User: Which surface of the Escherichia coli toxin RelE, an mRNA interferase, does this antibody Fv cover?

Target: MAYFLDFDERALKEWRKLGSTVREQLKKKLVEVLESPRIEANKLRGMPDCYKIKLRSSGYRLVYQVIDEKVVVFVISVGKRERSEVYSEAVKRIL

Starting Fv: VH: QVQLVQSGAEVKKPGSSVKVSCKASGYNLRRHDTHWVRQAPGQGLEWMGEIFALLPLTDYNQRFKGRVTITADESTSTAYMELSSLRSEDTAVYYCARVDSNYGYTIAIWGQGTLVTVSS VL: DIVMTQTPLSLSVTPGQPASISCRSSQSLLSSDGKNYLHWYLQKPGQSPQLLIYEASNRFSGVPDRFSGSGSGTDFTLKISRVEAEDVGVYYCMQDYQAPPTFGQGTKLEIK

Predicted complex (target, then binder):
């Protein structure tokens, strides 16, 4: 069952600042995630129902929350890997 | 074989809306971004927005906030751009265009353009 | 928004002579992936724009090798080594480093 995609308002602003290649690579990953969003290898510790998408070549990360009752993959943050910055922003936005 | 064919020229009154169509052939519309770009007479190019139908995901130039809506109908392989509350400065040629992943994920293939004239 | 500035705005060239067009961006288009998100388009009279150069220096399919792109960061150049009659039109640089994508104001090339 395919999930619907939605963005936190702040994550959407971060998305718009991505270059076209990074955005396209994340779109391809999101297509796969929407079909089966709970990928245990990518689950984030200490963040209920949250997972990451990682772009190895560019260092970009996307954090999303799976909301089963709404059938939604909710994008919480998008950013380049700096020491925990993208993940710390995701934690703040869940709360 | 990849083609984007747009609907014909339109003349509109201020305050009305226009919906331009862009029929895609030779590829799967859902799997490629479709962009809309306009060009006022004697002016440069202005990006209006995009749709990636498979997610779906749309994005709009904030300059058009609330006035532009981009949609896609997979069953007819057609993308649409609707611009509401038309003004005389919206007189332009409107293009749809497709991204090509083999060439930097940038806009590569363009429709023929649709002239929209807004006059009282 | 990233502002793209082209110079000159028009250019009149004798056939067989070189032409050079400059594009400057209000901020760097060089990403950490090593790519410049800068592209060049040609709009021939009465036609839709067509992609010439992507990522600053790569020619699109079918583009003659007399067209070359160079530059990085904020300063980019399109060169035509020998201008031909078919090269007439308006040249645009475009960035898709960040949304919204933006175009330069265009450079009109004419044959004199």
């Amino acid at each position: 069952m395919a999930y619907f995609l939605d963005f936190d308002e702040r994550a959407l602003k971060e998305w718009r600042k991505l270059g076209s290649t990074v955005r396209e690579q994340l779109k391809k990953k999101l297509v796969e995630v929407l079909e089966s969003p709970r990928i245990e290898a990518n689950k984030l510790r200490g963040m209920p129902d949250c997972y990451k998408i990682k772009l190895r070549s560019s260092g970009y990360r996307l954090v999303y929350q799976v909301i089963d009752e709404k059938v939604v993959v909710f994008v919480i943050s998008v950013g380049k890997r700096e020491r925990s910055e993208v993940y710390s922003e995701a934690v703040k936005r869940i709360l | 074989q990849v083609q984007l064919v747009q609907s014909g020229a339109e003349v509109k009154k201020p305050g009305s809306s226009v919906k331009v169509s862009c029929k895609a052939s030779g590829y799967n519309l859902r799997r490629h971004d479709t962009h809309w770009v306009r060009q006022a007479p004697g002016q440069g190019l202005e990006w209006m927005g995009e749709i990636f139908a498979l997610l779906p995901l749309t994005d709009y130039n904030q300059r058009f906030k609330g006035r532009v809506t981009i949609t896609a109908d997979e069953s007819t392989s057609t993308a649409y751009m609707e611009l509401s509350s038309l003004r005389s400065e919206d007189t332009a040629v409107y293009y749809c265009a497709r991204v090509d992943s083999n060439y930097g994920y940038t806009i590569a293939i363009w429709g023929q353009g649709t002239l929209v004239t807004v006059s009282s | 928004d990233i502002v793209m500035t082209q110079t000159p705005l028009s250019l009149s060239v004798t056939p067989g002579q070189p032409a050079s067009i400059s594009c400057r961006s209000s901020q760097s288009l060089l990403s950490s992936d090593g790519k410049n998100y800068l592209h060049w388009y040609l709009q021939k009279p009465g036609q839709s724009p067509q992609l010439l150069i992507y990522e600053a220096s790569n020619r699109f399919s079918g583009v003659p090798d007399r067209f070359s792109g160079s530059g990085s960061g904020t300063d980019f150049t399109l060169k035509i080594s020998r201008v031909e009659a078919e090269d007439v039109g308006v040249y645009y640089c475009m960035q898709d480093y960040q949304a919204p994508p933006t175009f330069g104001q265009g450079t009109k090339l004419e044959i004199k």

Expert: Mainly a helical stretch from Trp15 to Leu34, plus nearby strand residues. Numbering is sequential along each chain; I label binder residues heavy or light, and unlabelled ones are RelE's. All structures and binding effects here are computed, not measured.

User: Heavy Asp33 forms a salt bridge with Lys27 near Glu24, light Ser32 hydrogen-bonds to Lys80, and light Tyr37 lies against Gly19, Ser20 and Thr21. Would heavy D33S with light S32V and Y37K make a stronger or weaker candidate?

Expert: Much stronger, the predictions suggest, so this mutant becomes the running best. Heavy Ser33 hydrogen-bonds to Glu24 and Lys27, light Val32 meets Ser58, and light Lys37 hydrogen-bonds to Thr21. Relieving repulsion with Glu24 may help, though no substitution is isolated.

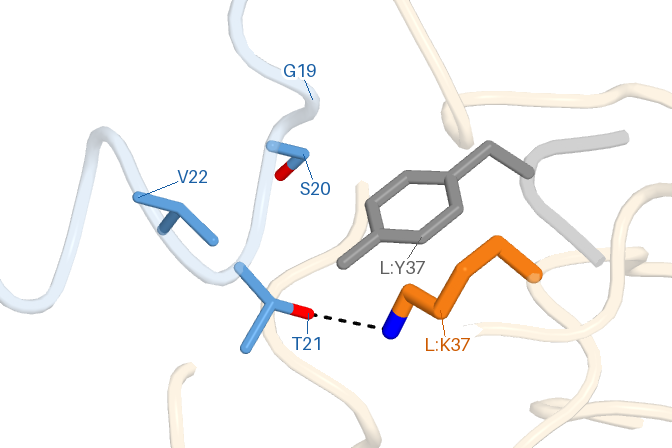
Light Y37K beside Gly19 through Val22, with the old side chain gray, the new one orange and target residues blue. The close-ups each come from a single predicted structure, whose polar contacts are dashed; the description keeps to bonds found in a majority of the models.

User: Heavy Ser33 now bonds to Glu24 and Lys27, and heavy Val99 rests against Glu24. Relative to the running best, would heavy S33E and V99Y be expected to raise or lower binding?

Expert: Lower it sharply, most likely. No reliable binding arrangement emerges, so new contacts are unknown. An acid near Glu24 and a bulky ring could plausibly cause repulsion and crowding.

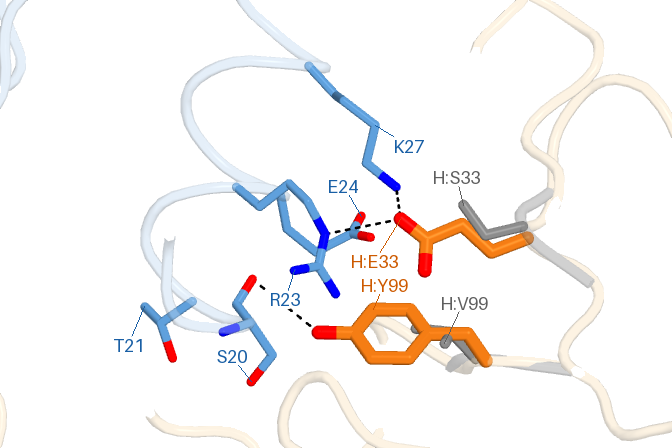
Heavy S33E and V99Y with Arg23, Glu24 and Lys27, the old binder overlaid on the new pose.

User: Heavy Ser101 grazes Lys28, while heavy Tyr105 covers Thr21, Glu24 and Gln25 and bonds to Ser20 through its backbone. Rate heavy S101P with Y105D as a modification.

Expert: Very harmful to predicted binding. The binder shifts, heavy Pro101 has no stable contact, and heavy Asp105 sits against Glu24. Trading a broad ring for a repelling charge is a likely cause.

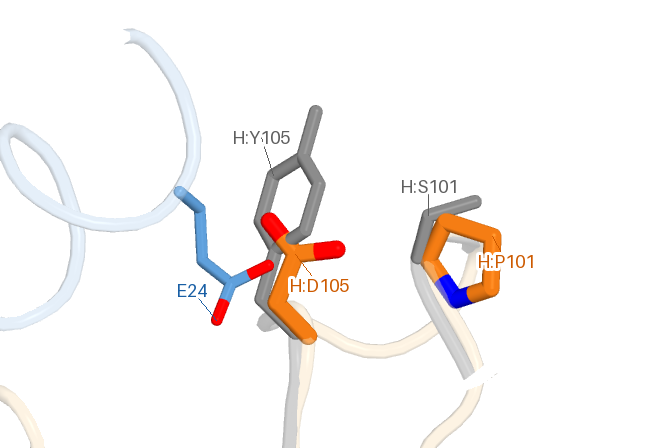
Heavy Y105D and S101P with Glu24, the old binder overlaid on the new pose.

User: Light Tyr97 makes a backbone-to-backbone hydrogen bond with Gly19. Is light Y97A predicted to strengthen or weaken binding?

Expert: Predicted to strengthen it, and it is carried forward. Light Ala97 keeps that bond, light Val32 gains Tyr60, and light Lys37 bonds to Ser20, although some heavy-chain contacts go. Removing the ring may let neighboring loops settle better.

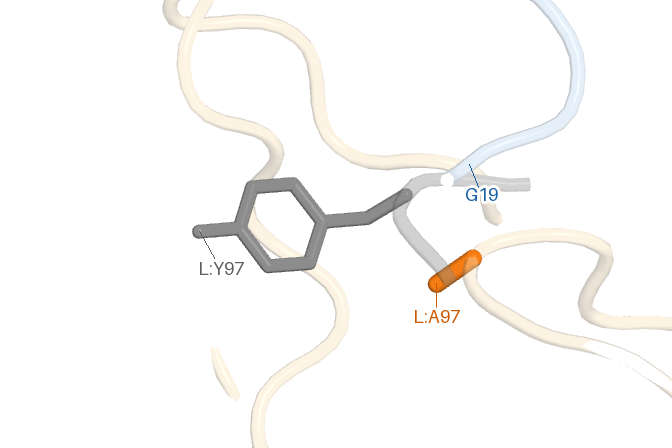
Light Y97A beside Gly19.

User: Heavy Tyr105 spans Thr21, Glu24 and Gln25, whereas heavy Thr106 and light Asn36 have no consistent partner. Say whether heavy Y105G and T106G with light N36Y raise binding.

Expert: They don't; predicted binding falls steeply. Heavy Gly105 only brushes Ser20, and the other two remain unengaged. Lost aromatic packing and a floppier loop could both contribute.

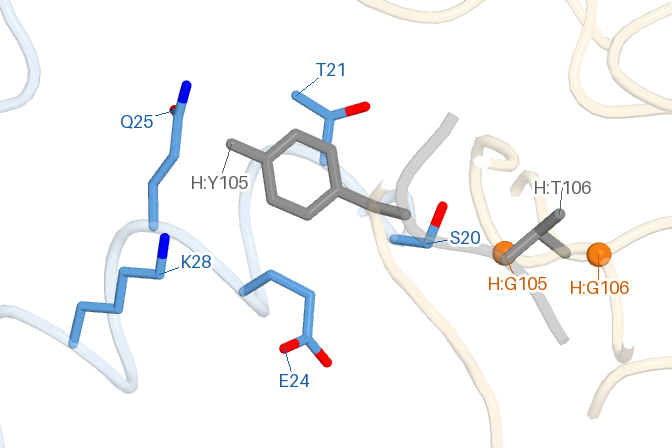
Heavy Y105G and T106G with Ser20, Thr21, Glu24 and Gln25.

User: Heavy Arg31 makes no lasting contact, and heavy Leu54 leans on Val31. What would you expect from heavy R31Y with L54A?

Expert: Expect stronger binding, probably; both join the running best. Heavy Tyr31 skims Lys28 and Val31, and heavy Ala54 just reaches Val31. These faint contacts don't explain the gain, and either substitution could be responsible.

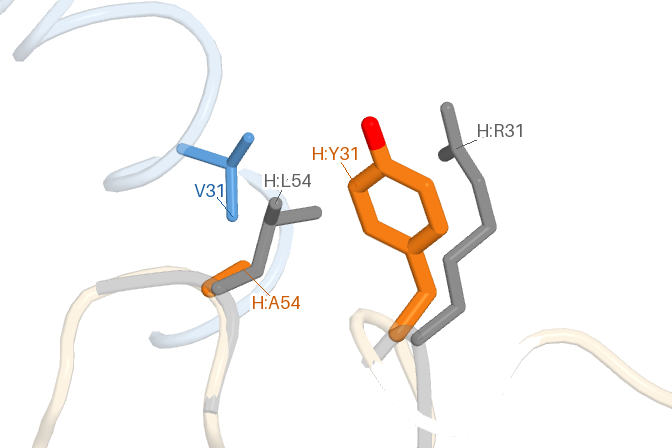
Heavy L54A and R31Y near Val31.

User: Heavy Ser101 hardly reaches Lys28, and heavy Thr106 lacks a steady partner. Would heavy S101P with T106V be a stronger or weaker candidate?

Expert: Neither; predicted binding seems equivalent, so the running best stands. Neither new residue engages RelE steadily. This tolerance suggests that heavy Y105D was the main problem in the earlier proline mutant.

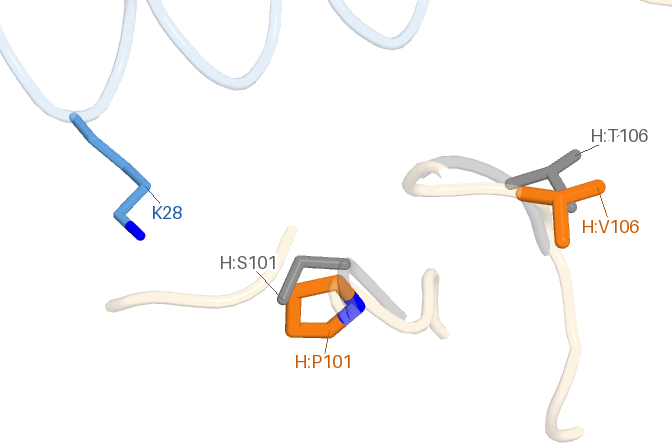
Heavy S101P and T106V with Lys28.

User: Heavy Ala53 has no regular contact, heavy Val99 meets Glu24, and light Ala97 bonds to Gly19's backbone. Would heavy A53S and V99T with light A97G be expected to raise or lower binding?

Expert: Neither; they would likely leave it unchanged, and are not kept. Heavy Ser53 stays unengaged, heavy Thr99 grazes Glu24, and light Gly97 retains the backbone bond, which needs no side chain.

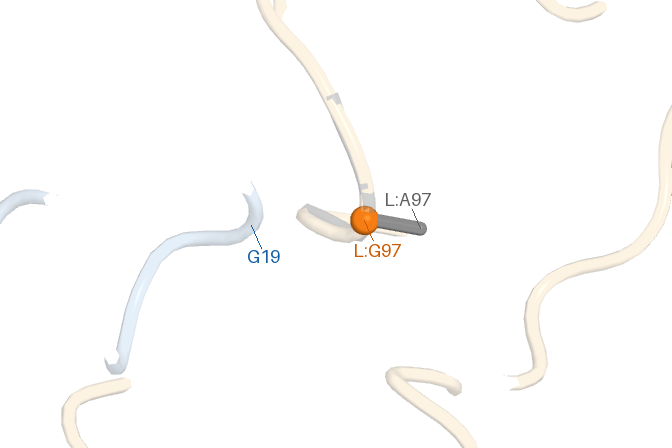
Light A97G beside Gly19.

User: Heavy Leu55 nestles among Leu5, Lys27, Leu30, Val31 and Leu34. Heavy Tyr105 covers Thr21, Glu24 and Gln25, and light Gln98 touches Lys17. Rate heavy L55K and Y105Q with light Q98E.

Expert: Very harmful, by prediction. The binder moves: heavy Lys55 pairs with Asp6, heavy Gln105 keeps only Glu24, and light Glu98 brushes Gly19. A charge probably suits the hydrophobic patch poorly, though losing the tyrosine may matter too.

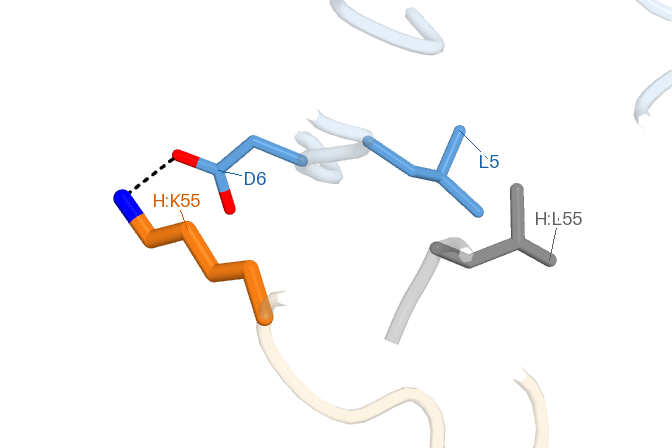
Heavy L55K with Leu5 and Asp6, the old binder overlaid on the new pose.

User: Light Asp33 skims Thr21 and Ser58, light Asp96 bonds to Ser20 by backbone and side chain, and light Ala97 bonds to Gly19. Are light D33T, D96L and A97N predicted to strengthen or weaken binding?

Expert: Neither; predicted binding stays about the same, and the running best holds. Light Thr33 remains peripheral and light Leu96 loses the side-chain bond. Both backbone bonds survive, which may explain the tolerance.

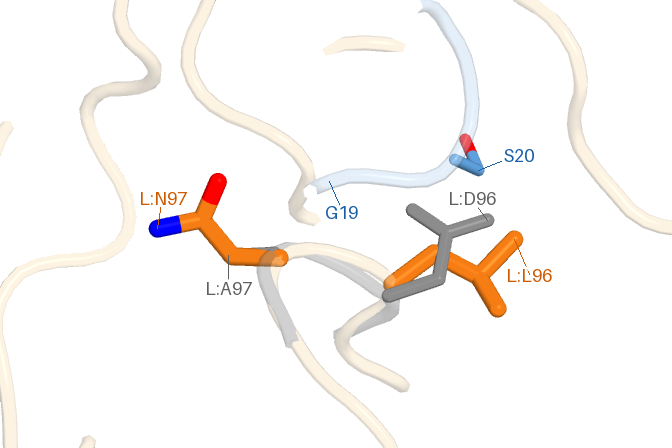
Light D96L and A97N beside Gly19 and Ser20.

User: Heavy Glu50 forms a salt bridge with Lys27 but lies near Glu24. Say whether heavy E50Q raises binding.

Expert: It doesn't; predicted binding drops slightly. Heavy Gln50 still hydrogen-bonds to Lys27, but the salt bridge is apparently worth a little more than relief from Glu24's like charge.

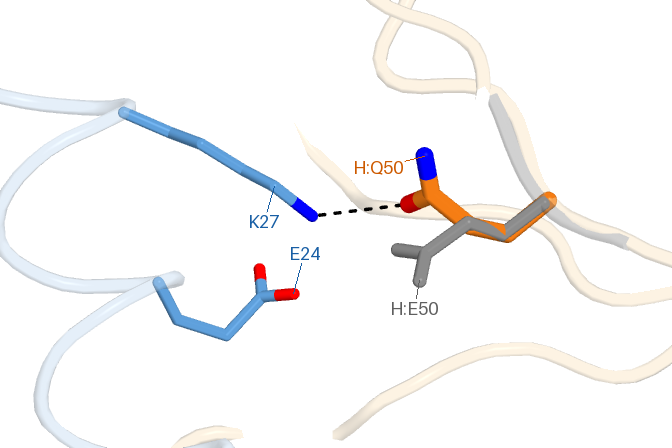
Heavy E50Q with Glu24 and Lys27.

User: Heavy Ser33 bonds to Glu24 and Lys27, light Val32 contacts Tyr60 and Lys80, and light Ala99 holds Arg16 by packing and a backbone bond. What would you expect from heavy S33R with light V32Q and A99W?

Expert: Expect much weaker binding. Heavy Arg33 pairs with Glu24 but sits near positive Lys27. Light Gln32 bonds to the Lys17 and Gly19 backbones, and light Trp99 extends to Ser20 and Arg23. Repulsion or crowding may outweigh these added contacts, but no single substitution can be blamed.

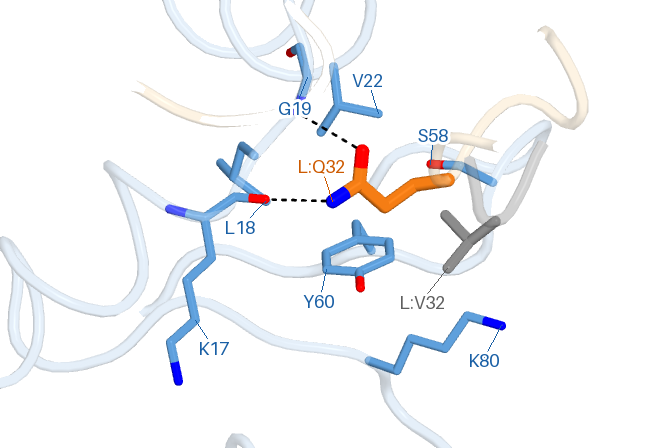
Light V32Q with Lys17, Leu18, Gly19, Val22 and Tyr60.

User: Heavy Asp59 makes a salt bridge with Arg16. Would heavy D59E be a stronger or weaker candidate?

Expert: Neither; it is modelled as equivalent, so the aspartate stays. Heavy Glu59 keeps the bridge and adds a hydrogen bond to Trp15. Either acid seems able to serve Arg16.

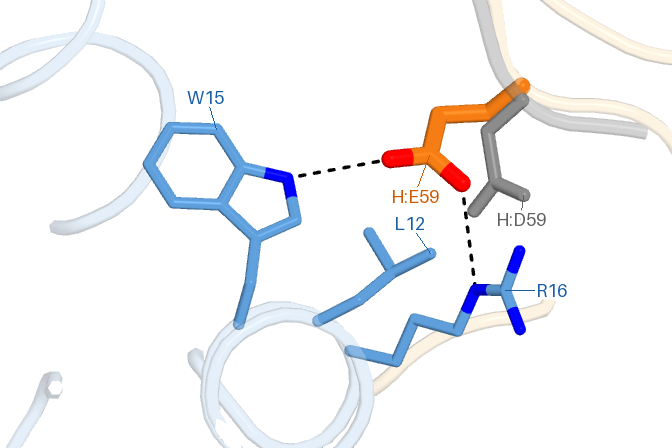
Heavy D59E with Leu12, Trp15 and Arg16.

User: Light Asp96 rests against Ser20, bonding through both backbone and side chain. Would light D96L alone be expected to raise or lower binding?

Expert: Neither; it would likely leave binding unchanged, and is not adopted. Light Leu96 preserves the packing and backbone bond, suggesting that the acid's own hydrogen bond is dispensable.

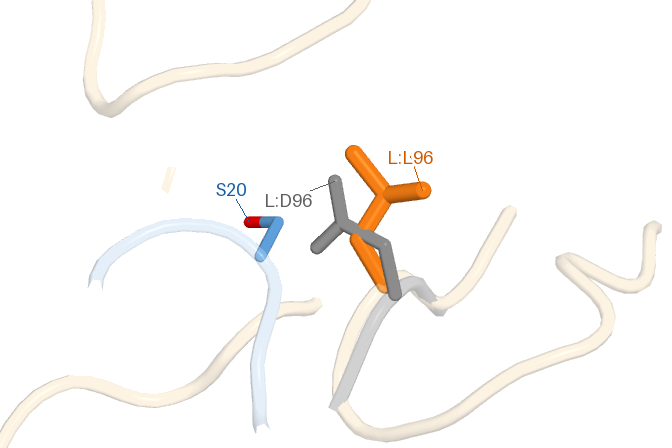
Light D96L beside Ser20.

User: Which mutant is best overall?

Expert: The one carrying heavy R31Y, D33S and L54A with light S32V, Y37K and Y97A. It is predicted to bind far better than the start, with a confidently modelled interface.

Its sequence: VH: QVQLVQSGAEVKKPGSSVKVSCKASGYNLRYHSTHWVRQAPGQGLEWMGEIFAALPLTDYNQRFKGRVTITADESTSTAYMELSSLRSEDTAVYYCARVDSNYGYTIAIWGQGTLVTVSS VL: DIVMTQTPLSLSVTPGQPASISCRSSQSLLSVDGKNKLHWYLQKPGQSPQLLIYEASNRFSGVPDRFSGSGSGTDFTLKISRVEAEDVGVYYCMQDAQAPPTFGQGTKLEIK

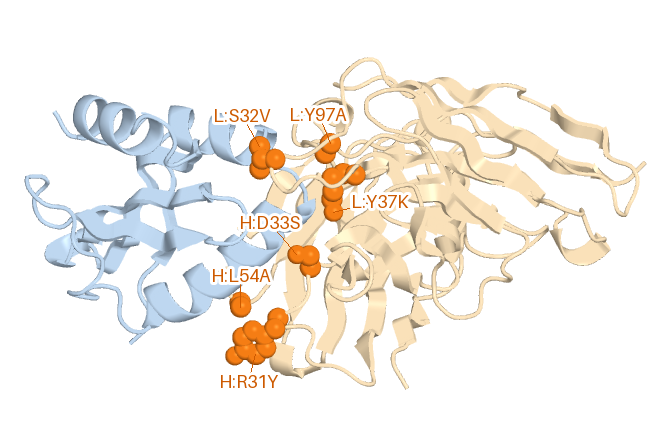
The whole final complex, with RelE pale blue, the binder pale orange and side chains that differ from the start as orange spheres.

User: What does this target want from a binder?

Expert: The predictions favor hydrophobic heavy Phe52, Leu55 and Leu57 over the patch around Trp15, Lys27 and Val31, and aromatic heavy Tyr105 across Thr21, Glu24 and Gln25. Acids suit heavy 50 and 59, facing Lys27 and Arg16. Small, neutral serine suits heavy 33, where either charge meets a like one in Glu24 or Lys27.

Light 96, 97 and 99 grip Ser20, Gly19 and Arg16 through their backbones, with alanine favored over tyrosine at light 97. Light Val32 and Lys37 add packing and hydrogen bonds alongside.

The predictions argue against charge at heavy 33 or 55, losing the ring at heavy 105, and bulky rings at heavy or light 99, although each of those warnings rests on mutants with several substitutions.